# Refining an antibody against a Dietzia HNH endonuclease family protein

The target is an HNH endonuclease family protein from Dietzia, possibly a single domain of it.

Target sequence: MDRSAAGCEVSTGILVDPYTGRLVDAGVTGVRGIHVDHIYPLAAAWDLGAWRWRPERRAAFANDVDRNLLAVIGSVNSAKGDATPEDWMPPDVARHCFYAARYLTAAIAYGLPVTNADHQVLAKAVSRCPVGD

The binder is an antibody Fv, numbered sequentially along each chain rather than by an antibody scheme.

Starting design: VH: QVQLQQSGAELVRPGASVTLSCKASGYTFTRRAMHWVKQTPVHGLEWIGTIRPGSDYTAYNQKFKGKAILTAGKSSSTAYMELRSLTSEDSAVYYCTGDYNDALYWGQGTLVTVSA VL: DVVMTQTPLSLPVSLGDQASISCRSSQSLNDPFRFNALHWYLQKPGQSPNLLIYKISNRASGVPDRFSGSGSGTDFTLKISRVEAEDLGVYFCSQSAQPPVTFGGGTKLEIK

Predicted starting complex, target first:
């Protein structure tokens, strides 16, 4: 799937939405139906300490494709908004392990806190992770 | 609808402390930070500090460190600001504010008058 | 701290006039977390400030389209195409991109 900047061109390709597991054909739905989501939300990170980071570190976090960015269905991204796990988890419970692992990885990599309420939700989600691979 | 309802006007003596409150409704109190802003005719609008309810995280404008202490009651959806060792320079209108697209949504304000 | 400089400090107008208020920041407000975080508020007499324009050019809910915001870099402008009596008050610009949040000194829009 090929997406470009704002005002994106529609391209052909199939996305398996990481939050719902649904197949989406970008050629049918249009590129505007696919968003880039920050797993650990920028607004939460700002509120919880990123405002004190040097600008270079804020840029690294905001653009960290490997740790904190996903291509997702736009309607699912809009429902998530800036919510943390206390207020929103992926609709598909099968994706909860994946989401919790990614959220915690981003938090650890950047020294960001996880509130007690978020931790309780994330811990439950991690308990669904396969044991022993 | 978001509402920020602030406590009533305060008339206090120099050297005392006062605690102002801000009750939030219409959104999830722990989801977003809450800010406090001071307004005087001389200095205009000044950001005092920020609290994220439900966490220990607070942040202060350096000018107000030691003057203001921010706390929150999660169960009551209420933020608090204590102003310590009051002087006439602390006479002002104080606002609590919430986030709205990186901008501010304002409570109605609380007048604090410090007078001997 | 980022200094926000508004001009003019007082803007006398007749009803129906166009009004223009300038805001200049001491540094760029570009931040990857808070994009275009320059905002305008109106404080009517006896009221708290109310959000008018957020992120340079977006009108808040219920704000008439005679209000427009523009600008980039360090230079920003609020325009009122046709001033009405309900527009009178003090206008503040503010940046929230670089802590601490800072405000302009205000522009009083008043009748000649």
């Amino acid at each position: 799937m090929d997406r470009s900047a704002a005002g994106c061109e529609v391209s052909t390709g199939i996305l398996v939405d990481p939050y719902t597991g649904r197949l989406v054909d970008a050629g049918v739905t249009g590129v505007r139906g696919i968003h880039v989501d920050h797993i650990y939300p920028l607004a939460a990170a700002w509120d919880l300490g990123a405002w004190r980071w040097r600008p270079e570190r804020r840029a690294a976090f905001a653009n960290d494709v490997d740790r904190n960015l996903l291509a997702v269905i736009g309607s699912v991204n809009s429902a998530k908004g800036d919510a943390t796990p206390e207020d929103w988890m992926p609709p598909d419970v099968a994706r909860h392990c994946f989401y919790a692992a990614r959220y915690l990885t981003a938090a650890i990599a950047y020294g960001l806190p996880v509130t007690n309420a978020d931790h309780q939700v994330l811990a439950k989600a991690v308990s669904r992770c396969p044991v022993g691979d | 609808q978001v509402q920020l309802q602030q406590s009533g006007a305060e008339l206090v003596r120099p050297g005392a402390s006062v605690t102002l409150s801000c009750k939030a409704s219409g959104y999830t109190f722990t989801r977003r930070a809450m800010h406090w802003v001071k307004q005087t005719p001389v200095h205009g609008l000044e950001w005092i500090g920020t609290i994220r309810p439900g966490s220990d995280y607070t942040a202060y404008n350096q000018k107000f460190k030691g003057k203001a202490i921010l706390t929150a009651g999660k169960s009551s959806s209420t933020a608090y600001m204590e102003l310590r060792s009051l002087t006439s320079e602390d006479s002002a209108v104080y606002y609590c504010t919430g986030d709205y697209n990186d901008a501010l949504y304002w409570g109605q304000g609380t007048l604090v008058t410090v007078s001997a | 701290d980022v200094v926000m400089t508004q001009t003019p400090l007082s803007l006398p107008v007749s009803l129906g006039d166009q009004a223009s208020i300038s805001c200049r920041s001491s540094q760029s407000l570009n931040d990857p977390f808070r994009f275009n975080a320059l905002h305008w508020y109106l404080q009517k007499p006896g009221q708290s400030p109310n959000l008018l324009i957020y992120k340079i050019s977006n009108r808040a809910s219920g704000v008439p389209d005679r209000f427009s915001g523009s600008g980039s870099g360090t230079d920003f402008t609020l325009k009122i195409s046709r001033v009405e009596a309900e527009d009178l008050g003090v206008y503040f610009c503010s940046q929230s991109a670089q802590p601490p949040v800072t405000f302009g000194g205000g522009t009083k829009l008043e009748i000649k």

The target's site has a helical part, where Leu42, Trp46, Leu48 and Trp51 lie among charged residues such as Asp47 and Arg58, and an acidic loop bearing Asp82, Glu86 and Asp87. Antibody residues are always marked heavy or light; all others are the target's. Every structure and binding effect described here is computed, not measured.

## 1. Light Asp31→Gln and light Ser96→Leu

Light Asp31, in CDR-L1, forms a salt bridge with Arg58, while light Ser96, in CDR-L3, grazes Trp46. With both substitutions, predicted binding is reduced, and the starting design remains the running best.

The model cannot place this variant reliably. Neutral glutamine cannot keep the salt bridge, which is a plausible cause, though the bulkier leucine may contribute.

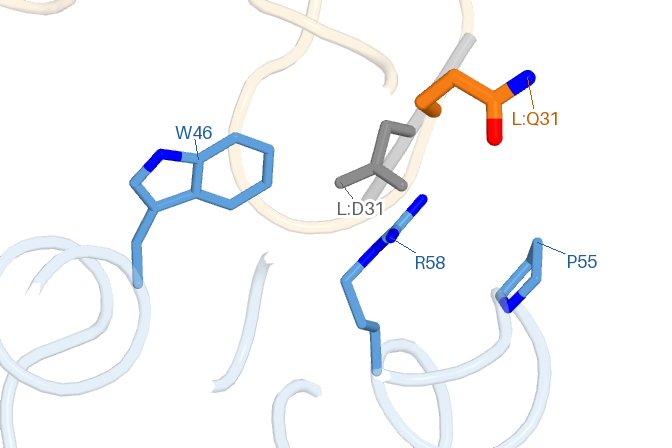
Light Asp31→Gln near Trp46, Pro55 and Arg58, with the old side chain gray, the new one orange and target residues blue. Dashes in these pictures mark polar contacts in a single prediction; the discussion ignores those that don't recur across predictions.

## 2. Heavy Tyr57→Thr and light Ala97→Glu

Heavy Tyr57, in CDR-H2, lies against Asp47, Leu48, Gly49 and Trp51 and hydrogen-bonds to Trp51 and Arg52. Light Ala97 brushes Trp46. Predicted binding is essentially unchanged, and neither substitution is kept.

The antibody shifts, both new side chains make only glancing contact, and heavy Arg31 loses its salt bridge to Asp82. Fresh packing, including heavy Arg52 against Trp51, may compensate.

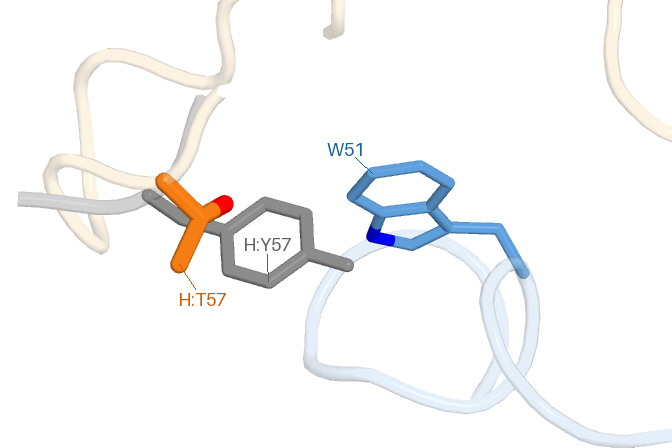
Heavy Tyr57→Thr beside Trp51, with the old binder laid onto the new pose.

## 3. Light Phe33→Ile and light Gln98→Ser

Light Phe33, in CDR-L1, nestles among Leu42, Ala45, Trp46, Ala50, Arg58, Phe61 and Ala62, and light Gln98 just reaches Arg58. This variant is more likely to bind, by the model, and becomes the running best.

The smaller isoleucine still meets Leu42, Trp46 and Arg58, while the serine makes no lasting contact. This thinner set of contacts does not explain the gain.

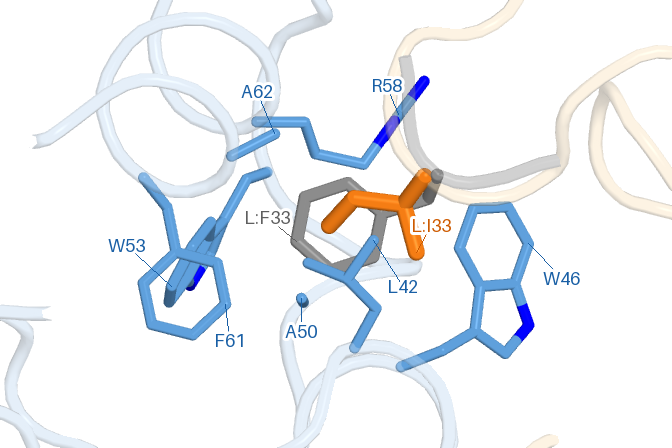
Light Phe33→Ile among Leu42, Trp46, Arg58 and Phe61.

## 4. Heavy Asp99→His and light Ala97→Leu

Heavy Asp99, in CDR-H3, sits near the like-charged Asp47, and light Ala97 skims Trp46. Predicted binding is greatly reduced, so the running best stands.

Histidine removes the charge repulsion and leucine settles against Trp46, but light Pro99 loses Trp46 and light Pro32 loses Arg58. The leucine may crowd its neighbors, although the contacts hardly account for so large a drop.

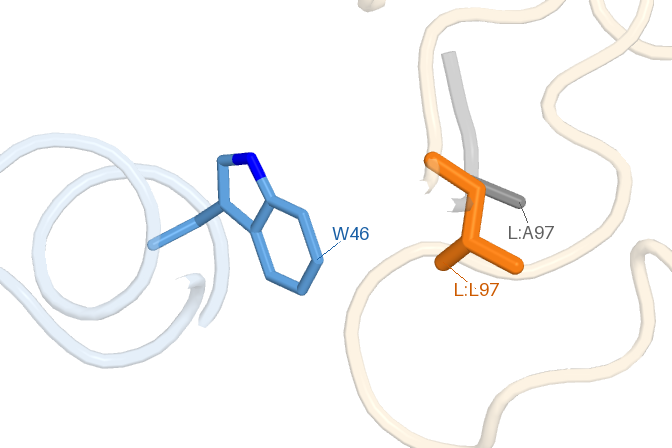
Light Ala97→Leu beside Trp46.

## 5. Heavy Arg31→Ser and heavy Tyr57→Thr

Heavy Arg31, in CDR-H1, forms a salt bridge with Asp82 and rests on Ala83 and Asp87. Heavy Tyr57 by now contacts only Leu48. Predicted binding is improved, and both substitutions carry forward.

Threonine preserves the Leu48 contact. Serine only brushes the acidic loop, but heavy Thr30 gains a hydrogen bond to Asp87. Removing the long arginine may let CDR-H1 sit better, though neither substitution is tested alone.

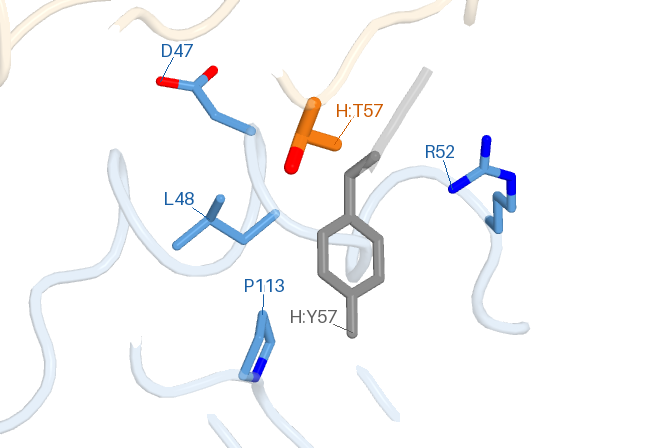
Heavy Tyr57→Thr near the target's Asp47, Leu48 and Arg52.

## 6. Heavy Ala33→Tyr and light Asp31→Arg

Heavy Ala33, in CDR-H1, lightly touches Asp47, and light Asp31 pairs with Arg58. By the model, the variant is far less likely to bind, and it is dropped.

No dependable complex emerges. Arginine would put a positive charge opposite Arg58, and tyrosine may be too large for the space by Asp47; either could be responsible.

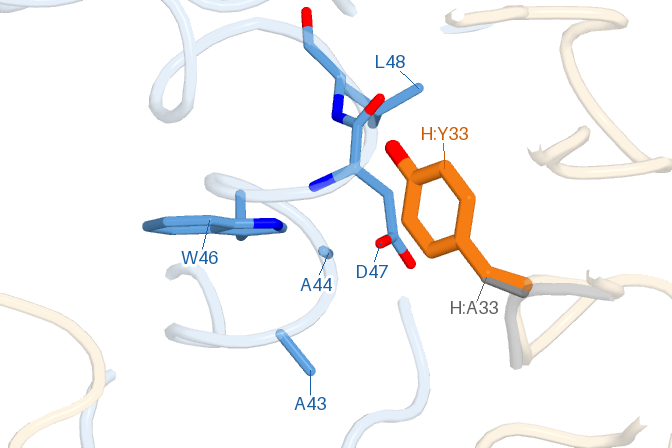
Heavy Ala33→Tyr near Ala44, Trp46 and Asp47, with the variant laid onto the earlier design's pose.

## 7. Heavy Thr30→Lys and light Arg34→Asp

Heavy Thr30 hydrogen-bonds to Asp87, while light Arg34, in CDR-L1, lies against Trp46. Replacing both leaves predicted binding sharply reduced, and the running best holds.

The variant's placement is too uncertain to read contacts from. Aspartate probably cannot cover a tryptophan ring as arginine does, and it brings negative charge toward an acidic site. Lysine may also forfeit the threonine's hydrogen bond.

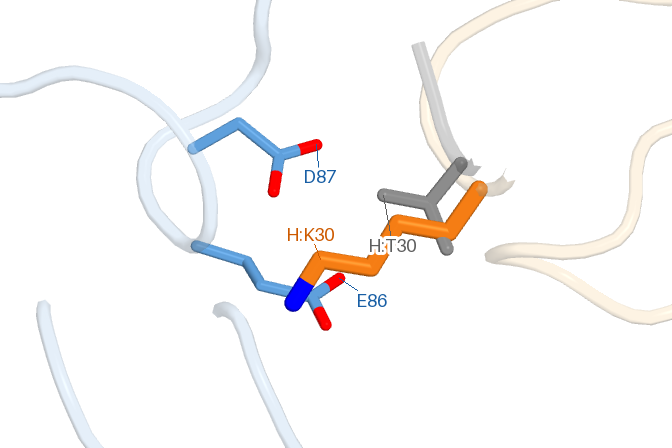
Heavy Thr30→Lys near Glu86 and Asp87, with the variant laid onto the earlier design's pose.

## 8. Heavy Ala59→Pro

Heavy Ala59, in CDR-H2, rests on Trp51. The variant is about as likely to bind, by the model, and is not adopted.

Proline also rests on Trp51, suggesting that either compact nonpolar residue serves. Elsewhere, heavy Thr30 picks up Glu86 as heavy Thr57 lets go of Leu48.

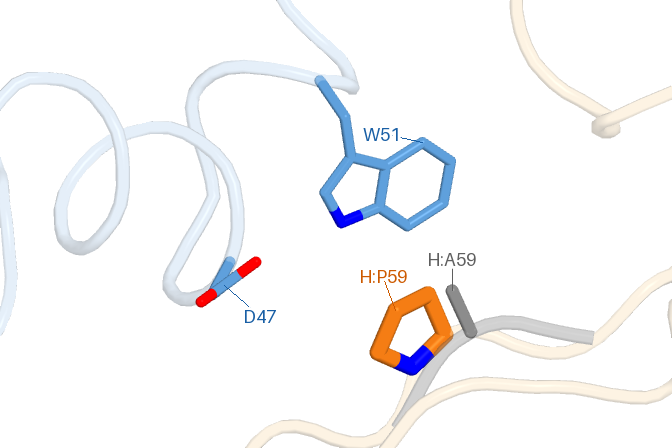
Heavy Ala59→Pro near Asp47 and Trp51.

## 9. Light Pro99→Tyr

Light Pro99, in CDR-L3, contacts Trp46 and Trp51. With tyrosine there, predicted binding is improved, giving a new running best.

Tyrosine keeps both tryptophans and adds a hydrogen bond to Trp46, while light Asp31 regains its packing against Arg58. This lone substitution earns the credit, probably because an aromatic ring with a polar tip suits tryptophan's mixed character.

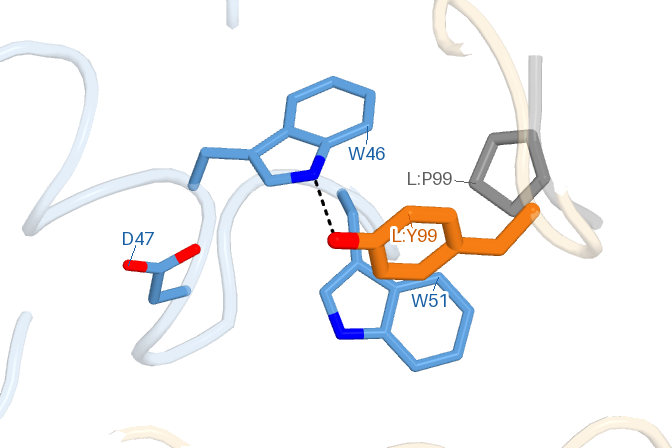
Light Pro99→Tyr with Trp46, Asp47 and Trp51.

## 10. Heavy Ser31→Lys and light Asp31→Tyr

Heavy Ser31 sits against Ala83, and light Asp31 holds Arg58 through packing and charge. Predicted binding is greatly reduced, and both substitutions are discarded.

Lysine forms salt bridges with Glu86 and Asp87, but heavy Thr28 and heavy Thr30 lose their hold on Asp87. Tyrosine meets Pro55 instead of Arg58. The new charge pairs apparently cannot make up for what both chains give up.

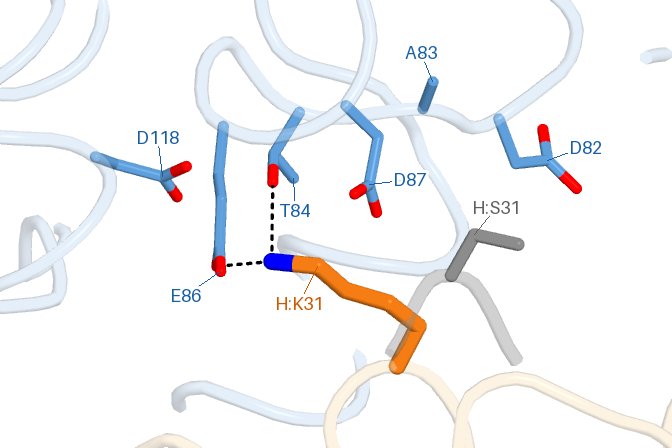
Heavy Ser31→Lys near Asp82, Ala83, Glu86 and Asp87.

## 11. Light Val101→Leu

Light Val101, in CDR-L3, has no persistent contact with the target. Predicted binding is effectively unchanged, so valine stays.

Leucine does not engage the target either, which likely explains the result. Heavy Arg52 loses a hydrogen bond to the Asp82 backbone at no evident cost.

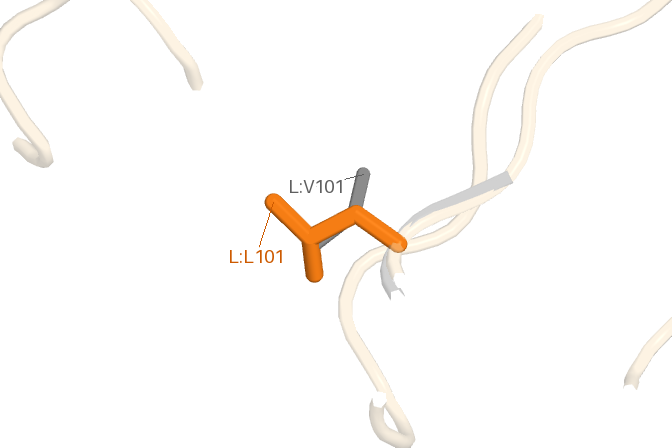
Light Val101→Leu, with no target residue close enough to draw.

## 12. Heavy Arg52→Tyr and light Ser98→Gly

Heavy Arg52, in CDR-H2, lies along Ala44, Asp47 and Leu48, forms a salt bridge with Asp47 and hydrogen-bonds to the Asp82 backbone. Light Ser98 grazes Trp46. The model finds this variant less likely to bind, and it is set aside.

Tyrosine touches Asp47, Leu48 and Thr115 but offers no charge, and glycine remains marginal to Trp46. A framework salt bridge from heavy Lys74 to Glu86 also disappears. The lost charge pairs are a likely cause, though glycine could also loosen CDR-L3.

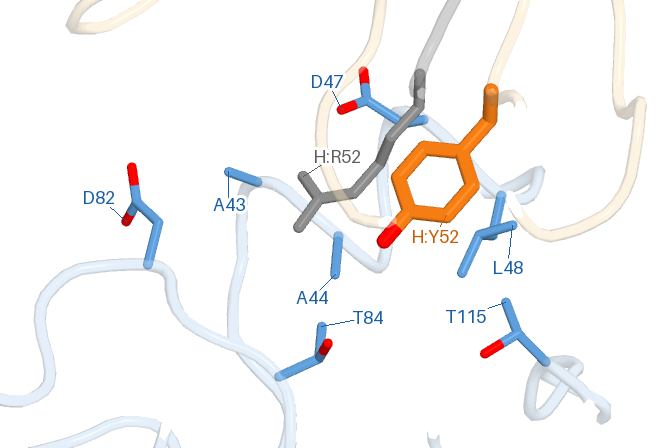
Heavy Arg52→Tyr among Ala44, Asp47, Leu48, Asp82 and Thr115.

## 13. Light Asp31→Trp and light Pro32→Trp

Light Asp31 pairs with Arg58, and neighboring light Pro32 leans on Arg58 and Ala59. Predicted binding is reduced, leaving the running best in place.

Light Trp32 spreads across Arg58, Ala59, Ala62 and Asn63, but light Trp31 scarcely reaches Arg58. Broader coverage seems a poor exchange for the salt bridge.

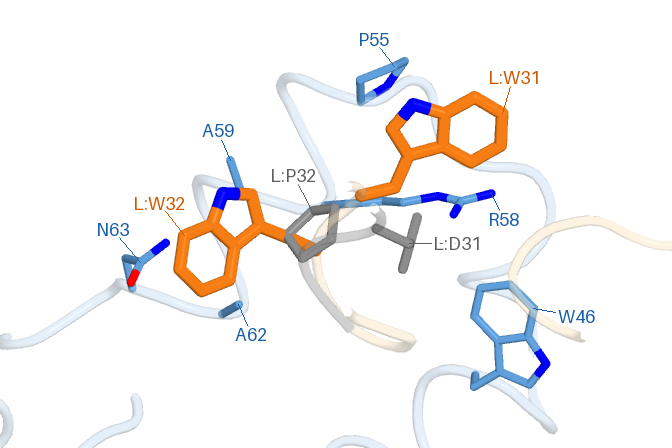
Light Pro32→Trp and light Asp31→Trp near Arg58, Ala59, Ala62 and Asn63.

## 14. Light Ser96→Glu

Light Ser96 makes only faint contact with Trp46. The variant is neither more nor less likely to bind, by the model, and serine is retained.

Glutamate stays just as peripheral. Light Arg34 gains a salt bridge to Asp47 and heavy Asn101 a hydrogen bond to Asp82, but heavy Asp99 now lies close to Asp47, and that repulsion may cancel the gains.

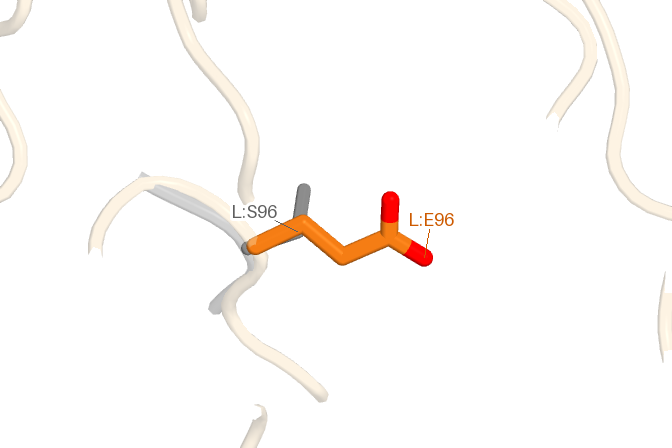
Light Ser96→Glu, with no target residue near enough to show.

## 15. Light Arg34→His and light Tyr99→Arg

Light Arg34 contacts Trp46, while light Tyr99 hydrogen-bonds to Trp46 and lies against both it and Trp51. Here predicted binding is reduced, and neither substitution is kept.

Histidine maintains contact with Trp46. Light Arg99 keeps Trp51 and forms a salt bridge with Asp47, but abandons Trp46. The tyrosine's fit may be worth more than that charge pair, though histidine could share the blame.

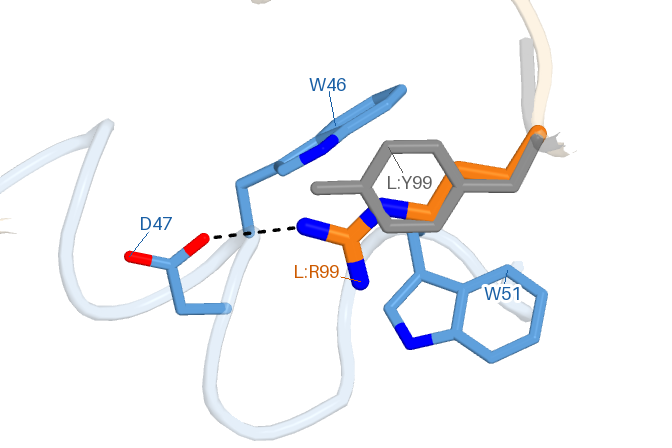
Light Tyr99→Arg with Trp46, Asp47 and Trp51.

## 16. Light Ile33→Phe

Light Ile33 touches Leu42, Trp46 and Arg58, and this substitution restores the starting residue. Predicted binding is about unchanged, so isoleucine remains.

Phenylalanine additionally reaches Ala45, Ala50, Phe61 and Ala62 without benefit. Either hydrophobic side chain appears adequate, which cautions against crediting isoleucine alone for the gain in variant 3.

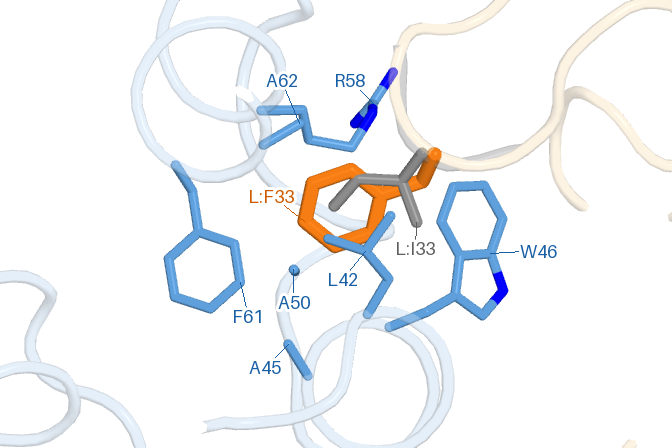
Light Ile33→Phe among Leu42, Trp46, Arg58, Phe61 and Ala62.

## 17. Heavy Ala33→Ser and light Ile33→Arg

Heavy Ala33 skims Asp47, and light Ile33 sits against Leu42, Trp46 and Arg58. By the model, this variant is much less likely to bind, and it is rejected.

Serine touches Asp47 just as faintly. Arginine keeps Leu42 and Trp46 but not Arg58, and light Asp31 stops packing against Arg58 too. A positive charge in a hydrophobic patch beside another arginine is the likelier culprit, although it is not tested alone.

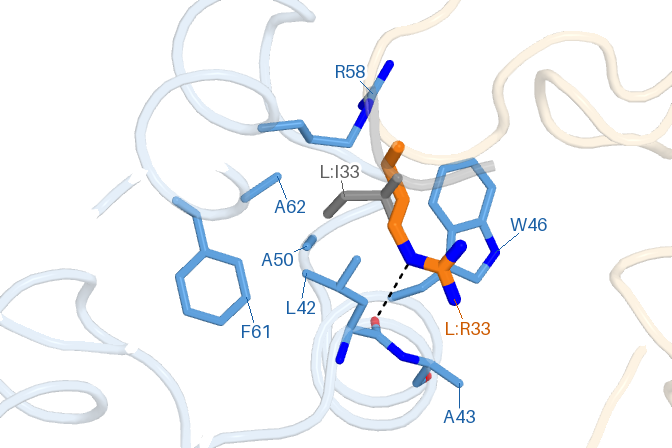
Light Ile33→Arg among Leu42, Trp46, Arg58 and Phe61.

## What this target wants from a binder

The overall best is variant 9, whose predicted binding is greatly improved over the start and whose interface is modelled with confidence. It carries heavy Arg31→Ser, heavy Tyr57→Thr, light Phe33→Ile, light Gln98→Ser and light Pro99→Tyr.

Final design: VH: QVQLQQSGAELVRPGASVTLSCKASGYTFTSRAMHWVKQTPVHGLEWIGTIRPGSDTTAYNQKFKGKAILTAGKSSSTAYMELRSLTSEDSAVYYCTGDYNDALYWGQGTLVTVSA VL: DVVMTQTPLSLPVSLGDQASISCRSSQSLNDPIRFNALHWYLQKPGQSPNLLIYKISNRASGVPDRFSGSGSGTDFTLKISRVEAEDLGVYFCSQSASYPVTFGGGTKLEIK

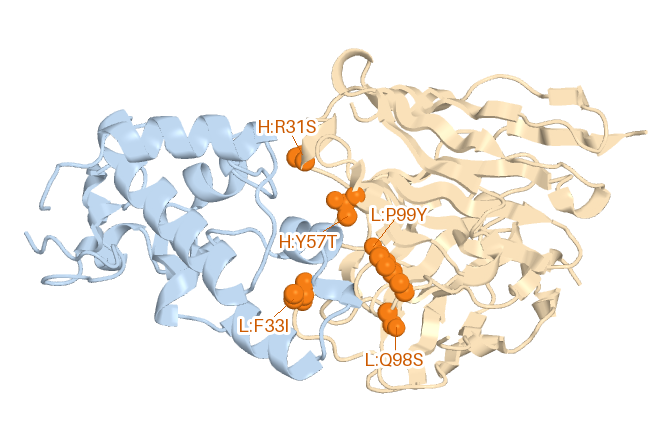
The final complex, with the target pale blue, the binder pale orange and side chains that differ from the start as orange spheres.

On the helices, the predictions favor light Tyr99 against Trp46 and Trp51, the only gain traced to a single substitution. They also favor isoleucine or phenylalanine at light position 33, with light Pro32 on Arg58 and Ala59 and light Arg34 on Trp46. Two charge pairs appear worth preserving: heavy Arg52 with Asp47, and light Asp31 with Arg58. Every variant replacing light Asp31 has reduced predicted binding, though each carries a second substitution.

Elsewhere on the heavy chain, the predictions favor modest side chains. Heavy Thr28, heavy Thr30 and heavy Ser31 meet the acidic loop, supported by heavy Lys74 at Glu86. Heavy Thr57 suffices at Leu48, as does alanine or proline at heavy position 59 against Trp51.

The predictions, here drawn from paired substitutions, argue against positive charge beside Arg58, an acid at light position 34, and bulk at heavy position 33. They also give no support to lysine at heavy position 30 or 31, despite the acidic loop opposite. Variants that gain a salt bridge or a broader contact while displacing established interactions tend to have reduced predicted binding.